Side-chain replacements in an antibody Fv against Cardinium RelA

Target, from the Cardinium bifunctional (p)ppGpp synthase/hydrolase RelA: MCYQYRDIRVVQVKLADRLHNMRTLSARKPADQQRIAKETLTFYIPWGKSHKAPPQWLAEMQRICEGIIVKQL

Starting Fv (heavy chain H: and light chain L:, each numbered sequentially): VH: QVQLVQSGAEVKKPGSSVKVSCKTSGGTDDNYIINWVRQAPGQGPEWMGRVITTFGFTNYAQKFQGRITITADKSTSTAYMELSSLTSEDTAIYYCARLEIEIGRIALAYWGQGTLVTVSS VL: QSVLTQPPSASGTPGQRVTISCSGSSSNSRRSLVNWYQHLPGTAPKLLMSSNNRRPSGVPARFSGSKSGTSASLAISGLRSEDEADYYCASFVSIFTPNVFGGGTKLTVL

Predicted structure:
């Protein structure tokens, strides 16, 4: 019971911090954009999906990452 | 250099299951994405599903929902695809492929050698 | 159902330029990236062209790709006998959605 609330809260805090930093991702060097987008797609979004993170946060993360990867074509 | 090595050919009876392995070597990424694609004789490739090795997150093609299970074992760098309730229509070469995610390139860049699965009565 | 349509066959003589089309029928086709794979029977498919028009290292410069709207094209200039193979287009939208492959084009070099 107490353990479950701490896990959910930790996941949500970590994902919110990640999303906040991602909103300015386009200002970073291209290599950093690629690294952060790949990490977000392969780790943070799956982590959020597995731990009931708000779907709208995950959708925004995905949109930002895919915009970076597709836009630079 | 990333290399994918698959398990050997199999002959199966209708109604049984097959489990194909795909071992990855030569890569530096801890988290990667393995896709499974099959090709039946005289047909184009058919995407079956994928696993993101992080937490074993999967997506399956609707056609295979309920019959397919794709897993990953990070300790052995091996992904598995299991297909149940086999029919003769499942006779095909089964490929694993690793999705590369790079700016300007998202594609199945590395492929296994293929595993022939023959389903015959 | 999303479908990528390719001509079932194409042909040319050595030295000619051949194009292979790939067209989608859904709105996702306009937003997708198109990849091309070369498949020699008995071998694994090989990535030939990524992200519409990006040529991977080791692929000869005579291969080129393009995409306009829902249509993509692979062009092979200076056709050689070793180019005889099956060619597949595939669309990619997201790592969280299904991939779609075309039915393939068998290229014959006359």
């Amino acid at each position: 019971m107490c353990y479950q609330y701490r896990d959910i809260r930790v996941v949500q805090v970590k994902l919110a911090d990640r999303l906040h930093n991602m909103r300015t991702l386009s200002a970073r060097k291209p290599a950093d954009q690629q690294r952060i987008a790949k990490e977000t797609l392969t780790f943070y979004i799956p982590w959020g999906k597995s731990h009931k993170a708000p779907p709208q946060w995950l959708a925004e993360m995905q949109r930002i990452c895919e915009g970076i990867i597709v836009k630079q074509l | 250099q990333v290399q994918l090595v698959q398990s050997g050919a199999e002959v199966k009876k209708p109604g049984s299951s097959v489990k194909v392995s795909c071992k990855t070597s030569g890569g530096t990424d801890d988290n990667y994405i393995i896709n499974w694609v099959r090709q039946a004789p005289g047909q184009g490739p058919e995407w079956m599903g994928r696993v993101i090795t992080t937490f074993g997150f999967t997506n399956y093609a609707q056609k295979f929902q309920g019959r397919i299970t794709i897993t990953a074992d990070k300790s052995t760098s091996t992904a598995y695809m299991e297909l149940s309730s086999l029919t003769s229509e499942d006779t095909a070469i089964y490929y694993c492929a690793r999705l590369e995610i790079e700016i300007g390139r998202i594609a199945l860049a590395y492929w296994g050698q293929g595993t022939l699965v023959t389903v015959s009565s | 159902q999303s479908v990528l349509t390719q001509p079932p066959s194409a042909s040319g003589t050595p030295g000619q330029r051949v194009t292979i089309s790939c067209s989608g029928s859904s709105s996702n086709s306009r937003r997708s990236l198109v990849n091309w794979y070369q498949h020699l029977p008995g071998t694994a498919p090989k990535l030939l062209m990524s992200s519409n028009n990006r040529r991977p290292s080791g692929v000869p410069a005579r291969f080129s790709g393009s995409k306009s709207g829902t249509s993509a094209s692979l062009a092979i200039s200076g056709l050689r006998s070793e180019d005889e193979a099956d060619y597949y287009c595939a669309s990619f939208v997201s790592i969280f959605t299904p991939n779609v492959f075309g039915g393939g084009t068998k290229l014959t070099v006359l």

All structures and binding changes here were computed predictions, with nothing measured at the bench.

1. The first mutant combined H:Gly104 to Ser with L:Phe96 to Thr. The glycine had grazed target Ile69, while the phenylalanine lay against target Leu41, Ile45, Lys49 and Gln62. Judged against the starting design, the pair greatly diminished predicted binding, so the start remained the incumbent. No reliable pose emerged. Lost aromatic packing or crowding at the glycine site could have been responsible.

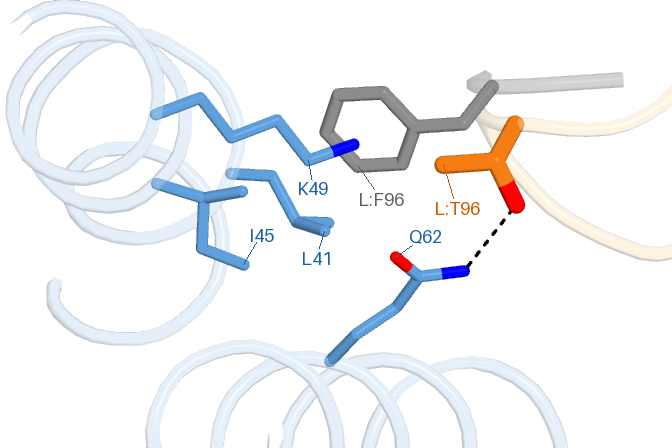
L:Phe96 to Thr, with the old side chain gray, the new one orange, and target Leu41, Ile45, Lys49 and Gln62 blue. These views use one predicted model apiece and draw its polar contacts as dashes; some don't hold up in repeat predictions, and the text doesn't count them.

2. H:Thr54 to Ser came with L:Leu33 to Val. The threonine had hydrogen-bonded to the target's Thr42 backbone and touched its Phe43; the leucine had met target Val70 and Leu73. Binding was expected to be much stronger than the incumbent's, and both replacements were kept. Serine preserved both interactions, while valine retained only Val70. The smaller side chains may have let the surfaces settle together, but neither was tested alone.

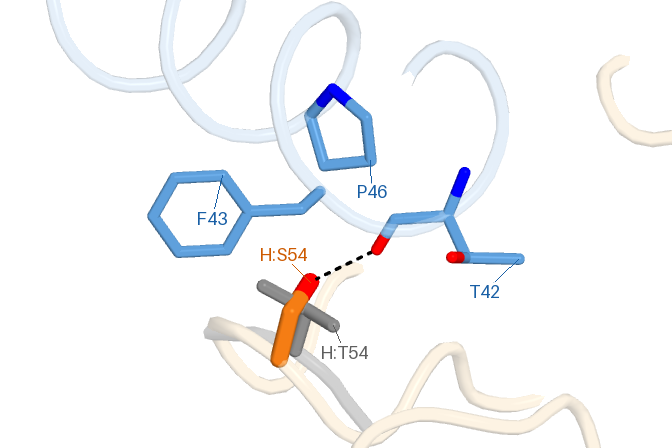
H:Thr54 to Ser beside target Thr42, Phe43 and Pro46.

3. L:Thr97 to Gly changed a residue with no lasting target contact. Predicted affinity was essentially unaltered, and the incumbent stayed. Glycine made no contact either. Target Glu66 traded a hydrogen bond with L:Ser94 for one with the L:Ile95 backbone, perhaps an even exchange.

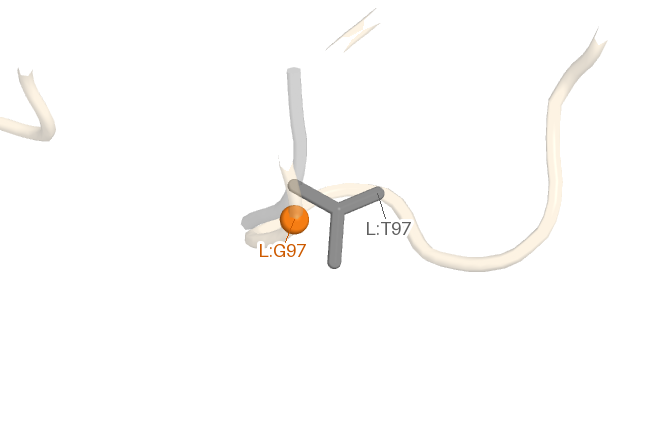
L:Thr97 to Gly, with no target residue near enough to draw.

4. H:Arg105 to Lys and L:Val93 to Leu altered residues that only brushed target Ile69 and Glu66, respectively. The prediction placed this mutant level with the incumbent, and it was set aside. Lysine had no persistent contact and leucine still skimmed Glu66, so these conservative changes probably had little to act on.

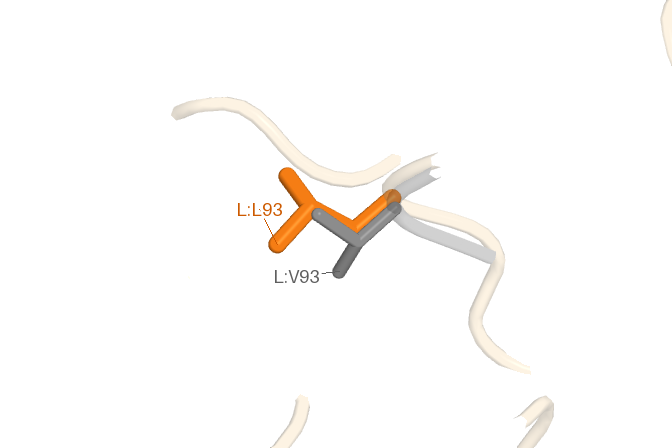
L:Val93 to Leu, with no target residue within drawing range.

5. L:Val93 to Lys was paired with L:Ser94 to Ala. The valine had grazed target Glu66, and the serine had hydrogen-bonded to target Gln62 and Glu66. Modelled affinity held steady, leaving the incumbent in place. Lysine formed no salt bridge and alanine lost both hydrogen bonds. These were apparently dispensable, or were offset as the L:Ile95 backbone bonded to Glu66 and H:Ile103 reached target Ile69.

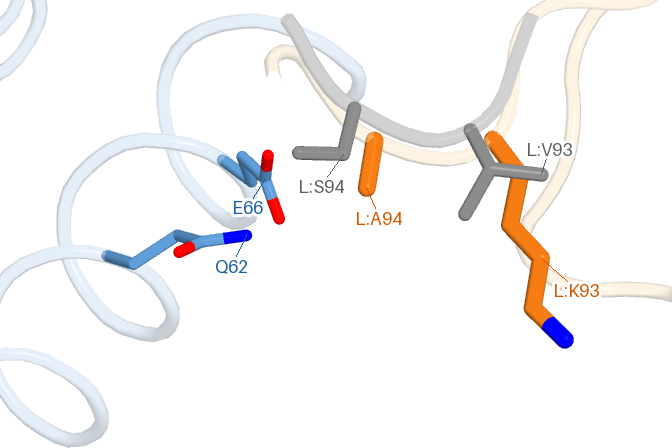
L:Ser94 to Ala and L:Val93 to Lys near target Gln62 and Glu66.

6. H:Phe57 to Asp replaced a ring that rested against target Lys49. With this replacement, engagement was predicted to be enhanced, and the mutant became the incumbent. An acid plausibly suited the lysine's surroundings better, especially with the positive H:Arg50 now nearby. However, the aspartate hardly touched Lys49 in this model and L:Phe96 lost contact with that lysine, so direct contacts did not explain the gain.

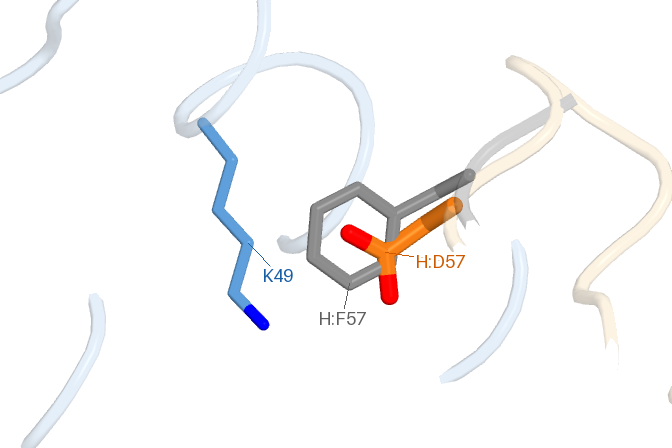
H:Phe57 to Asp beside target Lys49.

7. H:Asn31 to Leu accompanied H:Ile103 to Tyr. The asparagine had touched target Thr42; the isoleucine had nestled among target Pro30, Gln34, Ile68 and Ile69, with a backbone hydrogen bond to Gln34. Relative to the incumbent, the pair sharply diminished computed binding and was dropped. Leucine shifted to target Phe43. Tyrosine kept the backbone bond but exchanged both target isoleucines for Gln72, and H:Glu102 left Gln34. Losing that aliphatic patch was a plausible cause, though the leucine may have contributed.

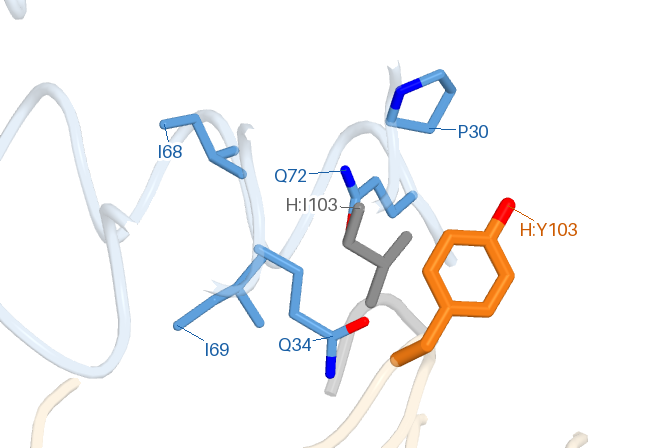
H:Ile103 to Tyr among target Pro30, Gln34, Ile68, Ile69 and Gln72.

8. H:Ile103 to Trp, at the same site, was combined with L:Phe96 to Thr, which removed a ring lying on target Leu41, Ile45 and Gln62. Expected binding was weaker than the incumbent's, and neither was kept. Tryptophan met target Pro30 and Gln33 but missed Ile68 and Ile69. Threonine hydrogen-bonded to Gln62 in place of the ring's packing. Both gave up hydrophobic contacts, so either could have caused the decline.

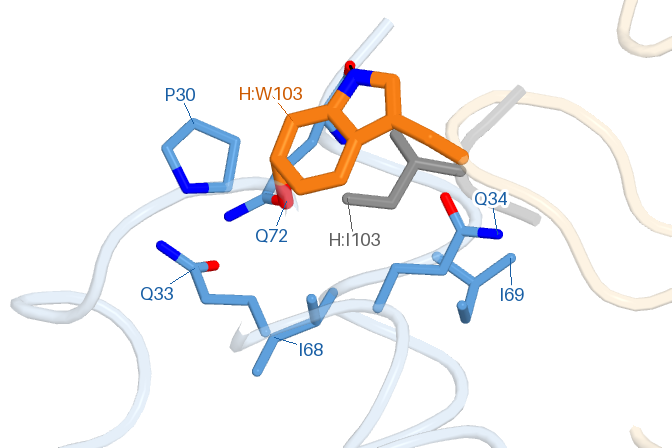
H:Ile103 to Trp among target Pro30, Gln33, Gln34, Ile68, Ile69 and Gln72.

9. H:Ile106 to Leu was tried with L:Thr97 to Gly. The isoleucine had leaned on target Ile69, while the threonine had no stable target partner. Predicted affinity improved, and both were carried forward. Leucine still met Ile69, while H:Glu100 gained a salt bridge to target Lys38, H:Ile101 reached target Leu41, and H:Asp57 settled against target Lys49. Since the glycine alone had been neutral in an earlier background, the leucine's different branching was the likelier cause, perhaps by reseating CDR-H3.

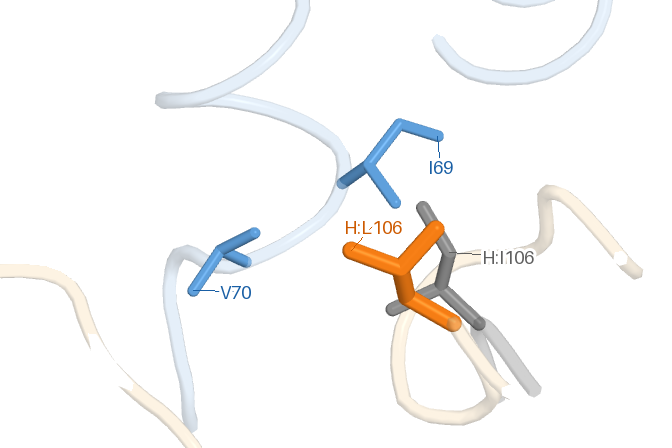
H:Ile106 to Leu beside target Ile69 and Val70.

10. H:Tyr32 to Ser came with L:Ile95 to Leu. The tyrosine had skimmed target Thr42; the isoleucine had contacted target Leu41 and Glu66, bonding to the latter through its backbone. The calculation put this mutant below the incumbent, which stayed. Leucine kept those interactions, but serine made no lasting contact and H:Ile101 lost its packing against target Lys38. That loss may have mattered, though it could not be traced to either replacement.

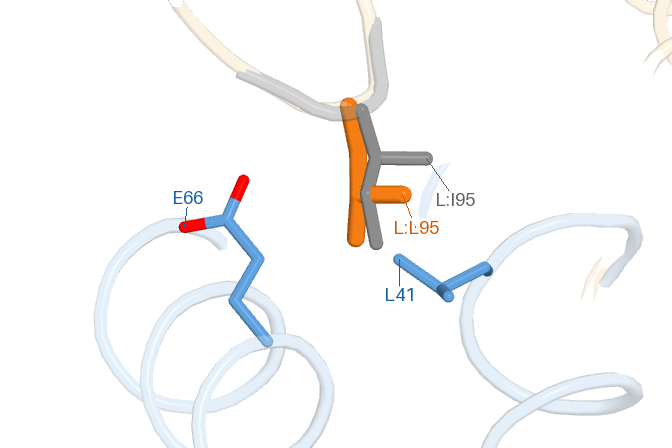
L:Ile95 to Leu beside target Leu41 and Glu66.

11. L:Ser94 to His changed a residue that by now only brushed target Gln62 and Glu66. Computed affinity held steady, so the serine was retained. Histidine remained just as peripheral. H:Glu100 lost its salt bridge and H:Ile103 left target Ile69, possibly balanced by new packing of H:Ile103 against target Pro30 and L:Ile95 against Gln62.

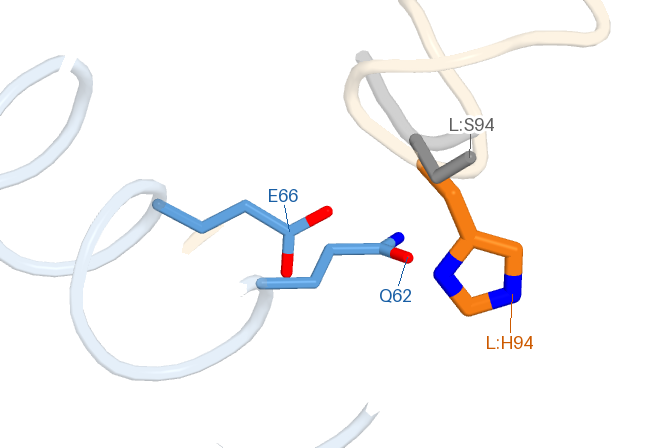
L:Ser94 to His near target Gln62 and Glu66.

12. H:Tyr32 to Thr was paired with H:Ile101 to Leu. The tyrosine had lightly touched target Thr42, and the isoleucine had spanned target Lys38, Leu41 and Ile69. Engagement was predicted to be preserved, and the incumbent stood. Threonine had no steady partner, leucine held only Lys38 and Leu41, and the H:Glu100 salt bridge disappeared. Apparently neither that bridge nor the tyrosine ring was essential.

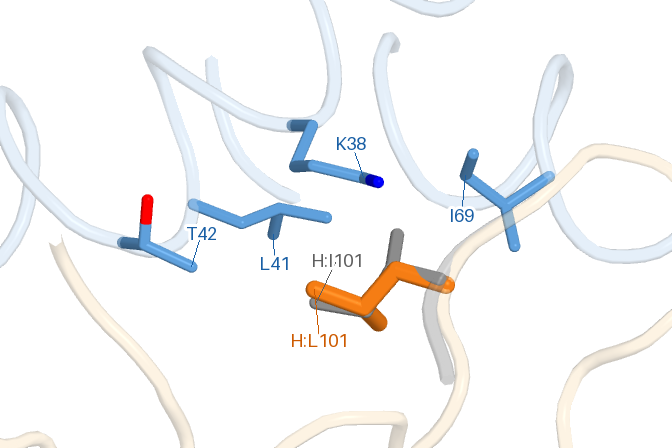
H:Ile101 to Leu among target Lys38, Leu41, Thr42 and Ile69.

13. L:Arg31 to Tyr and L:Arg54 to Lys replaced residues in glancing contact with target Val70 and Leu73, respectively. Against the incumbent, they conferred no real change in modelled binding and were not adopted. Tyrosine gained a backbone hydrogen bond with target Gln72, while lysine made no regular contact. This rim of the interface seemed to contribute little.

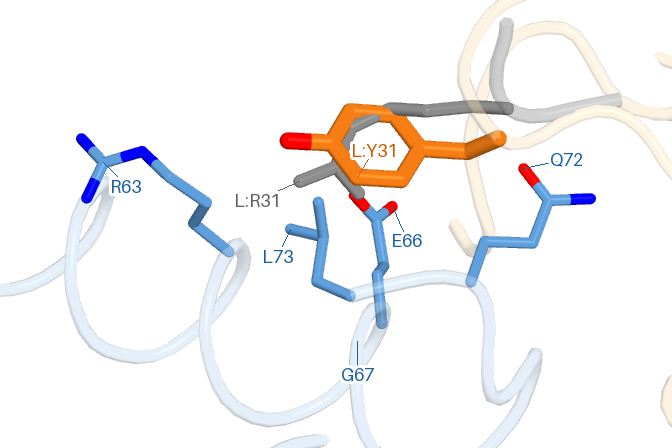
L:Arg31 to Tyr near target Arg63, Glu66, Gly67, Gln72 and Leu73.

14. L:Arg31 to Glu accompanied L:Ser94 to Asn. The arginine had grazed target Val70, and the serine target Gln62 and Glu66. Binding was expected to be on par with the incumbent's, so neither was kept. Glutamate found no target partner, while asparagine hydrogen-bonded to Gln62. As with alanine and histidine, the side chain at L:94 appeared to matter little.

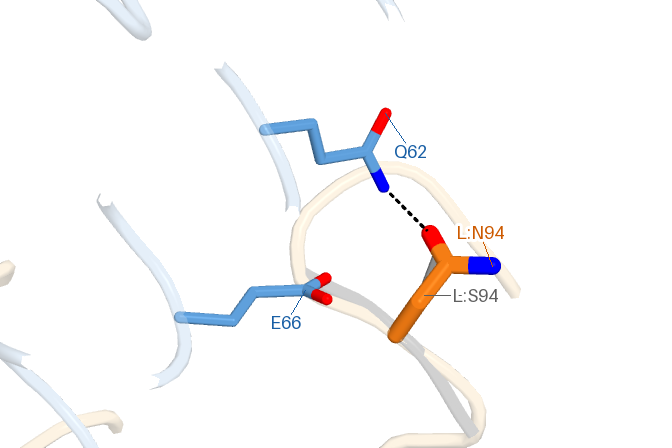
L:Ser94 to Asn beside target Gln62 and Glu66.

15. H:Asp57 to Ser was combined with H:Glu102 to Pro. In the incumbent, the aspartate lay against target Lys49 and formed a salt bridge with it, while the glutamate rested on target Gln34. Predicted affinity was severely compromised, and the mutant was discarded. There was no dependable pose to inspect. Serine removed a complementary charge and proline may have distorted CDR-H3, but their effects could not be separated.

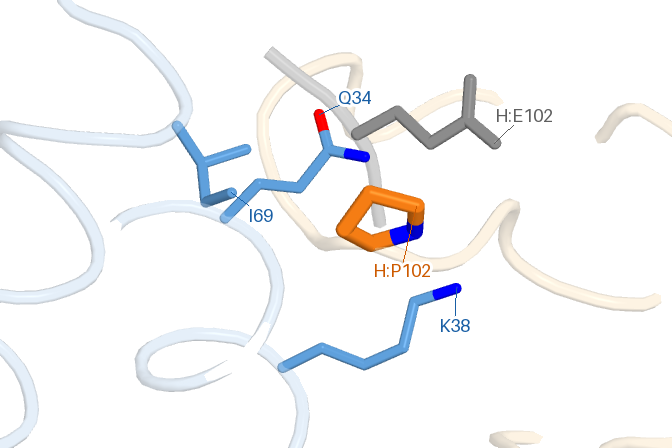
H:Glu102 to Pro, laid onto the earlier design's pose, with target Gln34, Lys38 and Ile69.

The best design overall was mutant 9, which had a confidently modelled interface and was predicted to bind far better than the start. It carried H:Thr54 to Ser, H:Phe57 to Asp, H:Ile106 to Leu, L:Leu33 to Val and L:Thr97 to Gly.

Final Fv: VH: QVQLVQSGAEVKKPGSSVKVSCKTSGGTDDNYIINWVRQAPGQGPEWMGRVITSFGDTNYAQKFQGRITITADKSTSTAYMELSSLTSEDTAIYYCARLEIEIGRLALAYWGQGTLVTVSS VL: QSVLTQPPSASGTPGQRVTISCSGSSSNSRRSVVNWYQHLPGTAPKLLMSSNNRRPSGVPARFSGSKSGTSASLAISGLRSEDEADYYCASFVSIFGPNVFGGGTKLTVL

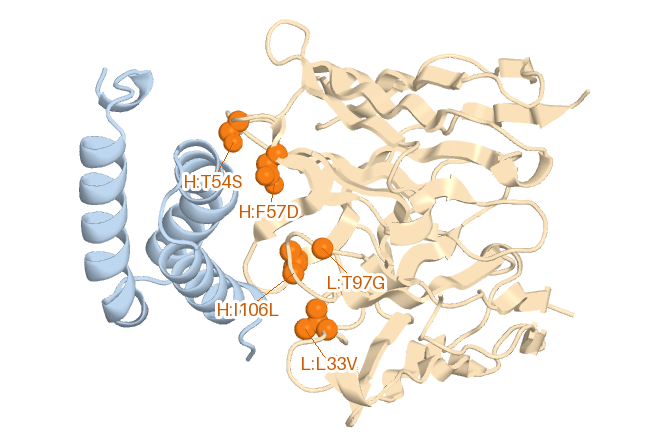
The final complex, with the target pale blue, the binder pale orange, and side chains that differ from the start as orange spheres.

For this target, the predictions favored hydrophobic packing flanked by acidic residues. Aliphatic side chains at H:101, H:103 and H:106 covered target Leu41, Ile68 and Ile69, supported by backbone hydrogen bonds from H:Ile103 to target Gln34 and from H:Gly104 to Ile69. L:Ile95 and L:Phe96 extended that cover over target Leu41 and Ile45. H:Ile33, H:Ile52 and H:Phe55, never varied, met the target's Thr42, Phe43, Pro46 and Trp47 patch.

Acids at H:29, H:100 and H:57 faced target Lys38 and Lys49, although only the benefit of H:Asp57 was isolated. A small hydroxyl side chain at H:54 and valine at L:33 were favored as a pair, whereas extra hydrogen bonds at the light-chain rim brought no evident gain.

The predictions disfavored mutants carrying large aromatics at H:103, threonine at L:96, serine at H:104, serine at H:32 with leucine at L:95, or serine at H:57 with proline at H:102. Each of those cautions came from paired replacements, so none established the cost of a single change.